Q: The target is the META domain from Myroides odoratus: MKNIMGLFGITIAILAVGCKSQTWQKDAIELKQEQASTIQQLEGTWELIDFKTAANKDQSVRDLFPLKAPFFTVDLKDNKIYGEDGCNLQQGTIKAIGASTLDLVPGITPFQTYCEEVKSMPYKIAFWKTKEYQFDGNLLILKSEDHQTILTYKRIENQQ

The starting minibinder is: MKEKKKITVEIDLSNQDKPKVYFYNSDGESPINDDEDIDFEDLFKMQEIVLKVFHYNKEDAYEYIKKELEEYAEKNNLEVRIIFI

Backbone model:
């Protein structure tokens, strides 16, 4: 009595399982590499080129920040943020970071000055409330959770 | 009903060329941390109240700051303890 179909079926199932296992592992490795590359792209210094809220419908960065455009530097090695809000130094930490998500914690600096003509307060509230990020070519876009506040940046030389 | 968040605010105008604002938790000893009980927007706005008037006569500045911080706290369901230096 021959049971050739049983042996042939077992052999096919083993090969099919092996092939699918290698494919799934390769796809998972490629996804992790893409996520890490996207996160690494955040490293560096970013200058504000557009700031949109419900309140400032089409005001330019030059109009909102006549002294200096806000900028920030991401240091992924130490999970630190530092820069300027158009008037004062700002600094803080990265609490968590994903491929499209960003959780930031501001440092509260005791010494500050007041720049009446500069929209630094709306800006730093918007910046530290960022929950999402994405790249559009060479531009970095930061968004609040409700997408009502959008900050757009270009990469620049480090200004430490 | 959610309990009021309690913040101690220490305002140092001993050198009015370099005003300083410090925030502590309700015990008045530990610096504010980033836990979910404290909204940093409230801290930024309270700091701005001081920065608008730090160059005034010191007694006038303190009177204004006290009034404005207490009004801000009431509107935003906060309890503030204010320390002037």
């Amino acid at each position: 009595m021959k049971n050739i179909m049983g042996l042939f079926g077992i052999t096919i199932a083993i090969l099919a399982v092996g092939c699918k296992s290698q494919t799934w592992q390769k796809d998972a490795i490629e996804l992790k590499q893409e996520q890490a590359s996207t996160i690494q792209q955040l490293e560096g210094t970013w200058e504000l080129i557009d700031f949109k809220t419900a309140a400032n419908k089409d005001q330019s960065v030059r109009d909102l920040f006549p002294l200096k455009a806000p900028f920030f530097t991401v240091d992924l090695k130490d999970n630190k943020i530092y820069g300027e809000d158009g008037c004062n130094l700002q600094q803080g930490t990265i609490k968590a970071i994903g491929a499209s998500t960003l959780d930031l914690v501001p440092g509260i600096t005791p010494f500050q000055t007041y720049c009446e003509e500069v929209k630094s307060m709306p800006y730093k509230i918007a910046f530290w409330k960022t929950k999402e990020y994405q790249f559009d070519g060479n531009l970095l876009i930061l968004k609040s959770e409700d997408h009502q506040t959008i900050l757009t940046y270009k990469r620049i030389e480090n200004q430490q | 009903m959610k309990e009021k968040k309690k913040i101690t605010v220490e305002i140092d105008l001993s050198n009015q060329d370099k005003p300083k604002v410090y925030f502590y938790n309700s015990d008045g000893e530990s610096p504010i941390n980033d836990d979910e009980d404290i909204d940093f927007e409230d801290l930024f706005k309270m700091q701005e109240i001081v920065l608008k008037v730090f160059h005034y006569n010191k007694e006038d500045a303190y009177e204004y700051i006290k009034k404005e911080l207490e009004e801000y706290a009431e509107k935003n369901n906060l309890e503030v303890r204010i320390i002037f230096i």

A: All structures and binding outcomes here are computed predictions, not measurements.

Q: The first step is F40E/E41W. What do those binder helix residues touch?

A: Phe40 rests against the target's Pro106, Trp128 and Lys129, while Glu41 meets Ile125 and forms a salt bridge with Lys129. Predicted affinity decreases sharply, and no reliable pose emerges. Putting charge on a greasy patch and removing the bridge could both cost.

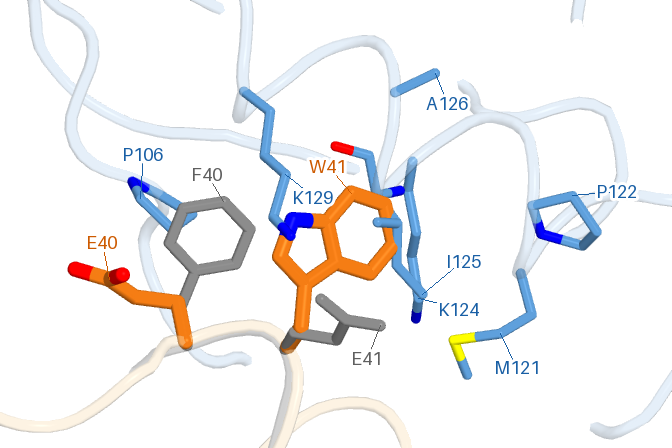
F40E/E41W overlaid on the earlier pose near target Pro106, Ile125 and Lys129, with old side chains gray, new ones orange and target residues blue. Only one of the repeated predictions is pictured each time, with dashes for its possible hydrogen bonds; the text goes by what most predictions agree on, which may be fewer bonds.

Q: What about F23Y/F40L?

A: Phe23, on a binder strand, touches target Ile108, and Phe40 covers Pro106 and Trp128. The variant ranks far lower, with its placement uncertain. The added hydroxyl may suit Ile108 poorly, or leucine may cover too little surface.

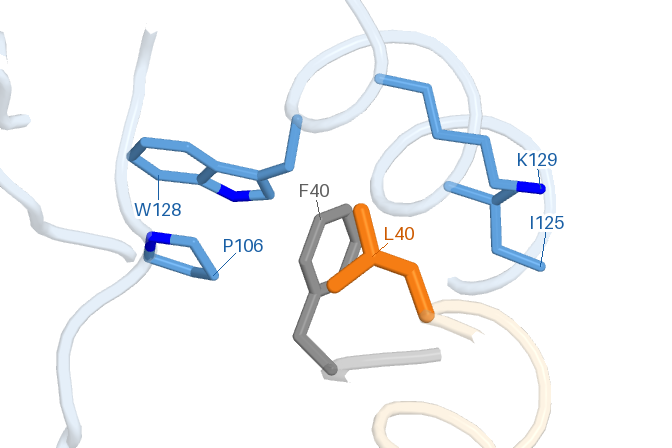
F40L beside target Pro106, Trp128 and Lys129.

Q: And Q47P/E48Q, in the binder helix?

A: Gln47 hydrogen-bonds to the backbone of target Thr109 and touches Gln112; Glu48 lies against Tyr114 and Met121. This pair is predicted to be very harmful, leaving no dependable pose. Proline probably disrupts the helix, though Gln48 may contribute.

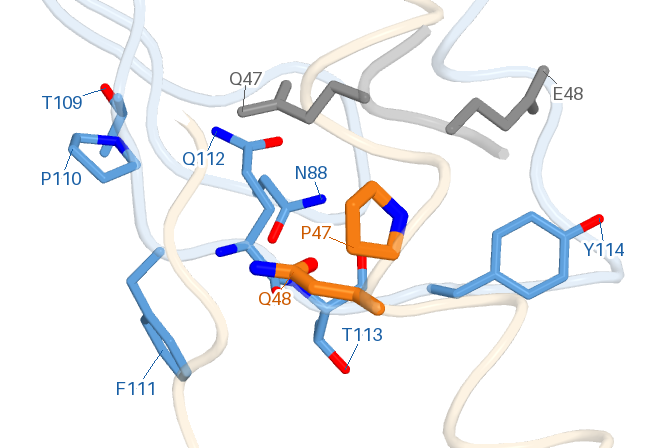
Q47P/E48Q overlaid on the earlier pose near target Thr109, Gln112 and Tyr114.

Q: How does E41Q/Q47N fare?

A: It alters the partners of target Lys129 and Thr109, and ranks about level, so the start remains the best design so far. Gln41 still touches Ile125 and Lys129 without the salt bridge, while the shorter Asn47 hardly reaches Thr109. Binder Val21 loses its backbone bond to Pro110, but His55 and Tyr56 gain Tyr114, and Tyr56 bonds to Glu116, perhaps compensating.

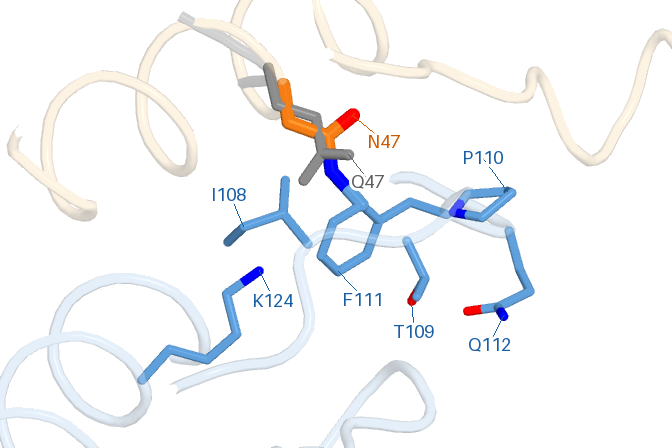
Q47N beside target Thr109 and Gln112.

Q: What happens with E41M/F44E?

A: Glu41 supplies the salt bridge, and Phe44 nestles among target Pro106, Ile108, Met121, Lys124 and Trp128. The design is predicted to bind worse, and its pose is unresolved. Burying a carboxylate in that largely hydrophobic pocket is a plausible cause, alongside the change at 41.

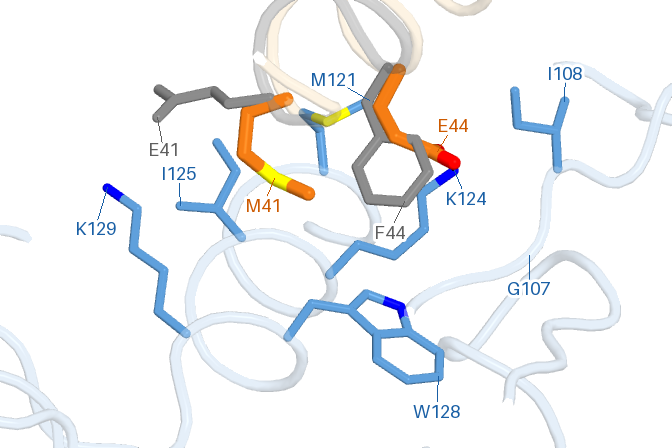
E41M/F44E near target Ile108, Met121, Trp128 and Lys129.

Q: Next is V21I/I83V, on the binder's strands.

A: Val21 makes a backbone hydrogen bond with target Pro110; Ile83 has no lasting target contact. The edits are predicted to be harmless but bring no gain, and are not kept. Ile21 only grazes Pro110, and binder Pro19 leaves Phe111, apparently at little cost.

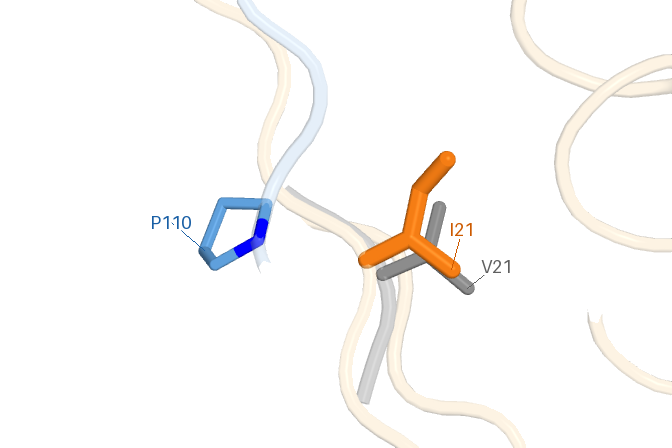
V21I beside target Pro110.

Q: What does K20P/E48G do?

A: Binder Lys20 touches target Pro110, and Glu48 touches Tyr114 and Met121. Predicted affinity decreases steeply, with no trustworthy pose. Proline can distort a strand and glycine can loosen a helix, so either could be responsible.

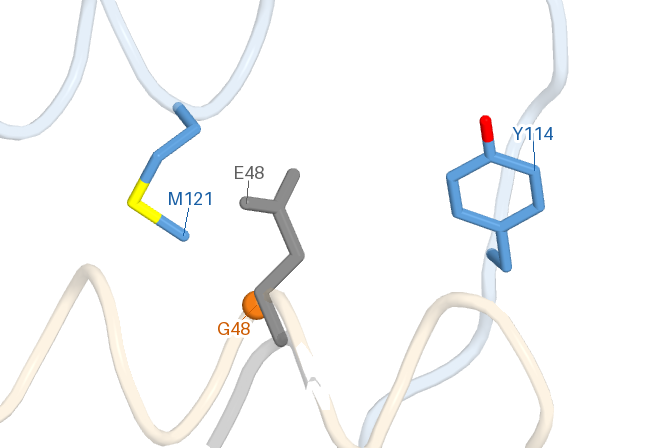
E48G near target Tyr114 and Met121.

Q: And D17K/D39P, in binder loops?

A: Asp17 just brushes target Phe111, and Asp39 makes no consistent contact. This ranks higher and becomes the best design so far. Lys17 skims Gln112, Thr113 and Tyr114, while Pro39 stays clear. Binder Lys20 gains Phe111 and Phe54 gains Tyr114, as Pro19 and Lys52 lose those respective contacts. The contacts offer no clear explanation, though proline might steady the helix entrance.

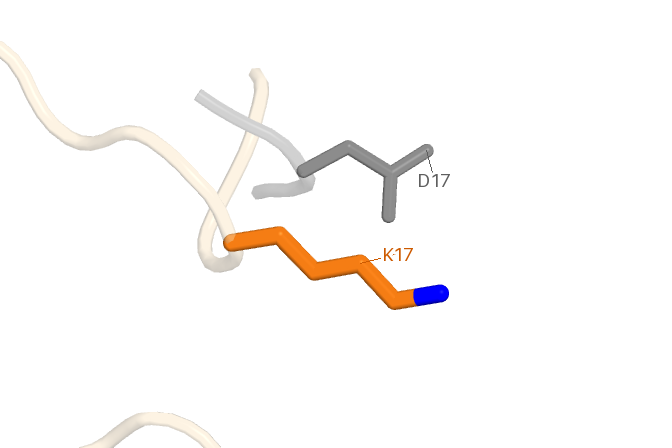
D17K with the old binder overlaid on the new pose, and no target residue near enough to draw.

Q: Building on that, what about K18Q/E48R?

A: Binder Lys18 lies against target Phe111, and Glu48 now against Met121. Predicted affinity increases, and both edits carry forward. Gln18 and Arg48 keep those partners. Binder Gln47 gains Gln112, and Lys52 and His55 replace Phe54 on Tyr114. The helix may sit better against this target loop, but neither edit can be credited alone.

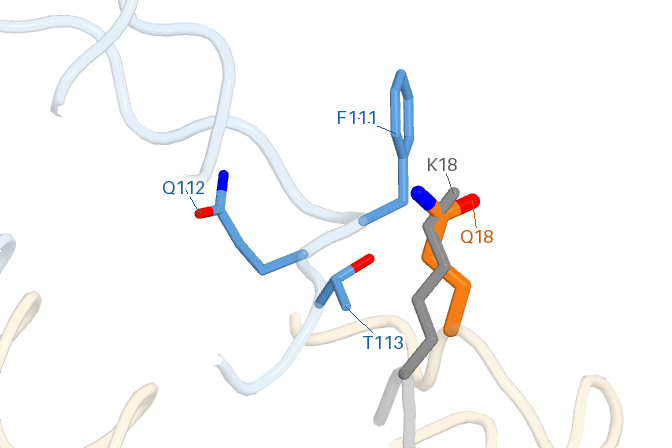
K18Q beside target Phe111, Gln112 and Thr113.

Q: How about D34E/K45H?

A: Binder loop residue Asp34 has no stable contact here, and helix residue Lys45 only grazes target Met121 and Ile125. The variant is predicted to bind much worse, without a credible pose. Such slight contacts don't explain the drop.

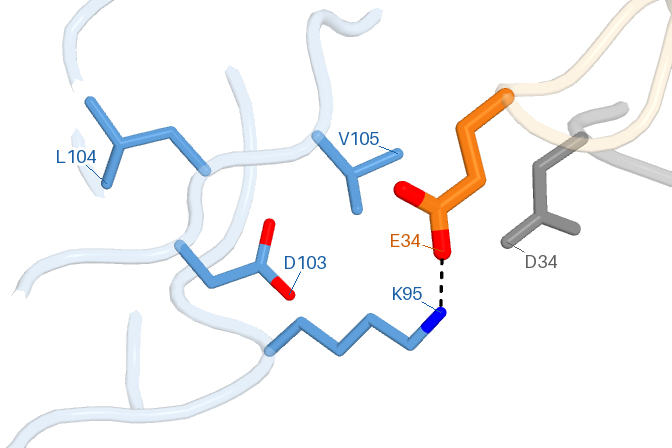
D34E near target Lys95, Asp103 and Val105.

Q: And P19A/K45H?

A: Binder Pro19 brushes target Pro110, Phe111 and Gln112, while Lys45 sits at the margin of Met121 and Ile125. It ranks far lower. Ala19 forms a backbone hydrogen bond with Gln112, and His45 skims Met121, but binder Glu41 loses its packing with Lys129, and Tyr56 leaves Tyr114 and Glu116. Suspicion falls on K45H, shared with the previous step, although it is never tested alone.

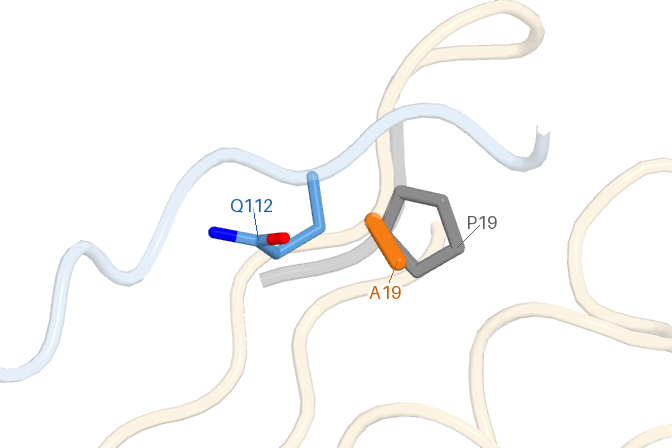
P19A beside target Gln112.

Q: What comes of N15D/V21I?

A: Binder loop residue Asn15 has no regular target contact, and Val21 bonds to Pro110's backbone. Predicted affinity decreases greatly, and the pose is uncertain. V21I was tolerated earlier, so Asp15 or the changed background may be the cause.

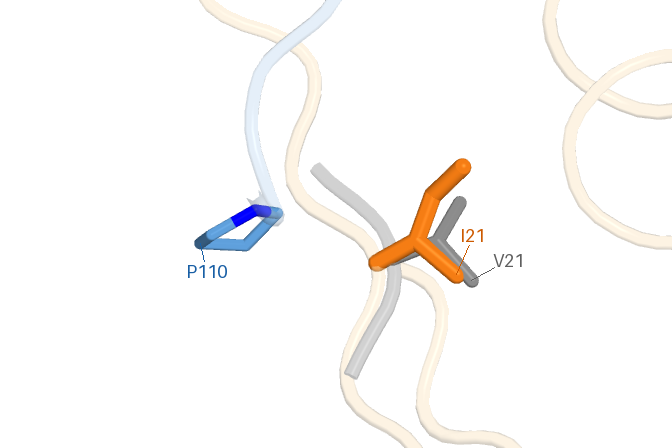
V21I overlaid on the earlier pose beside target Pro110.

Q: What about K20T/E41K?

A: Lys20 now rests on target Phe111, and Glu41 pairs with Lys129. The combination is predicted to be strongly harmful, yielding no settled pose. Lys41 would face a like charge, and threonine may be too short to reach Phe111.

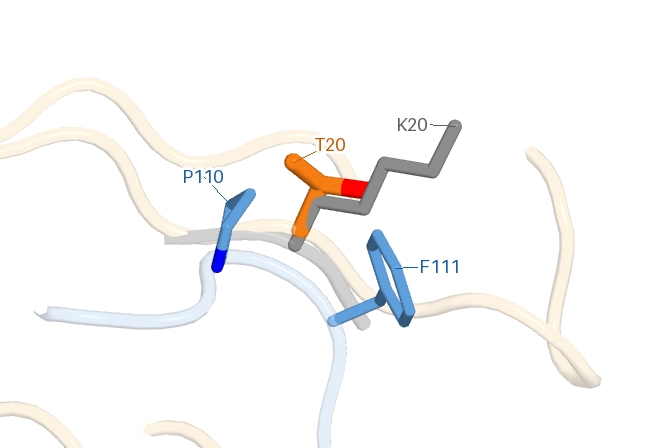
K20T overlaid on the earlier pose near target Pro110 and Phe111.

Q: And Y22F/D34H?

A: Binder Tyr22 lies against target Pro110, while Asp34 has no firm partner. Predicted affinity is essentially unchanged, and neither edit is kept. Phe22 retains the contact, suggesting the hydroxyl is dispensable; His34 reaches Val105 without evident benefit.

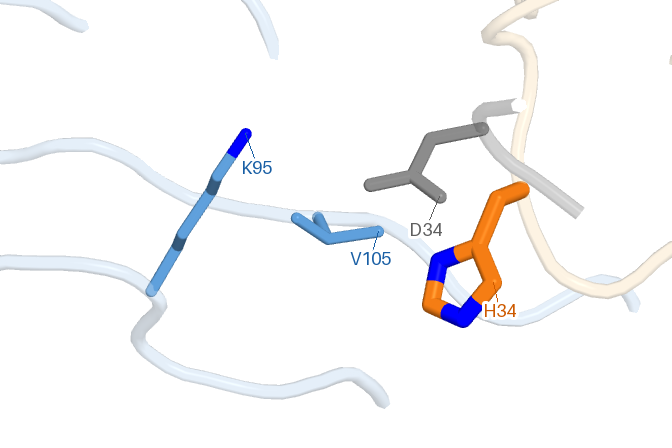
D34H near target Lys95 and Val105.

Q: How does Q18L/E41L do?

A: Gln18 touches target Phe111, and Glu41 touches Ile125 and Lys129. This design ranks much lower. Leu18 keeps Phe111, but Leu41 holds only Ile125, and binder Leu51 loses Tyr114. Since Gln41 was tolerated, losing a polar partner for Lys129 may matter more than losing the charge, though Leu18 could share the blame.

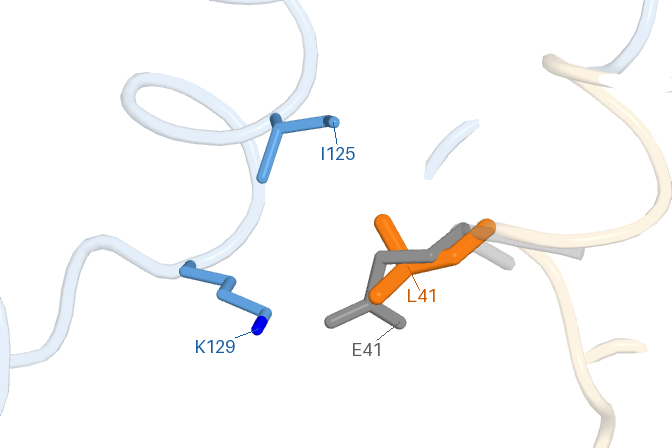
E41L beside target Ile125 and Lys129.

Q: What about P19A/L51A?

A: Pro19 lightly touches the target's loop from Pro110 to Gln112, and Leu51, in the binder helix, lies against Gln112 and Tyr114. The pair is predicted to be helpful and is kept. Ala51 retains both partners, Ala19 makes its backbone bond to Gln112, and binder Gln18 gains a hydrogen bond to Thr113. Alanine supplies the backbone NH that proline lacks, and a smaller residue 51 may let the loop settle closer. P19A also appeared in a much lower-ranked variant, so its benefit may depend on context.

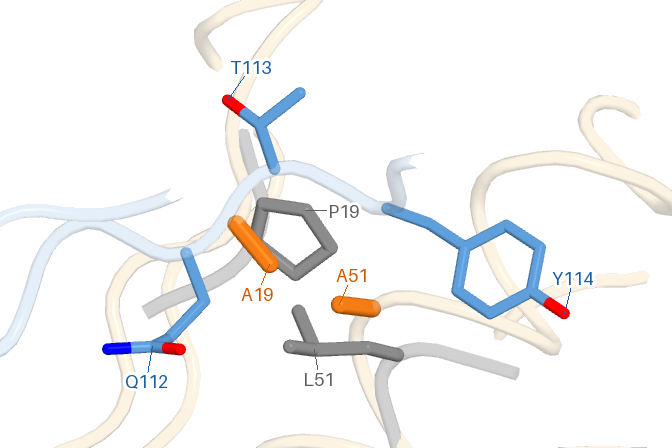
P19A/L51A beside target Gln112, Thr113 and Tyr114.

Q: Which design is best overall?

A: The one carrying D17K/K18Q/P19A/D39P/E48R/L51A, predicted to bind far better than the start, with a confidently modelled interface: MKEKKKITVEIDLSNQKQAKVYFYNSDGESPINDDEDIPFEDLFKMQRIVAKVFHYNKEDAYEYIKKELEEYAEKNNLEVRIIFI

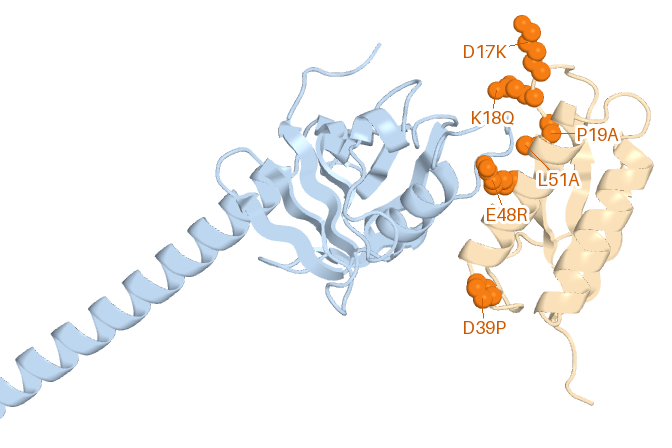
The final complex, with the target pale blue, the binder pale orange and side chains changed from the start as orange spheres.

Q: What does this target want from a binder?

A: The predictions favor hydrophobic cover for the target's Pro106, Ile108, Met121 and Trp128, provided by binder Phe23, Phe40, Leu43 and Phe44. Beside that patch, they favor glutamate at binder position 41 facing Lys129, with glutamine apparently tolerated.

Along the target's loop, they favor backbone pairing, from binder Ala19 to Gln112 and Val21 to Pro110, with an aromatic ring at 22. Binder Gln18 and Gln47 add hydrogen bonds to Thr113 and Thr109. Arg48, a small Ala51, Lys52, His55 and Tyr56 surround target Tyr114, and Tyr56 also bonds to Glu116.

They disfavor variants with acidic residues at binder positions 40 or 44, hydrophobic or positive residues at 41, histidine at 45, or proline or glycine within the contacting helix and proline in the strand. Because every step pairs its edits, these preferences for single positions remain inferences.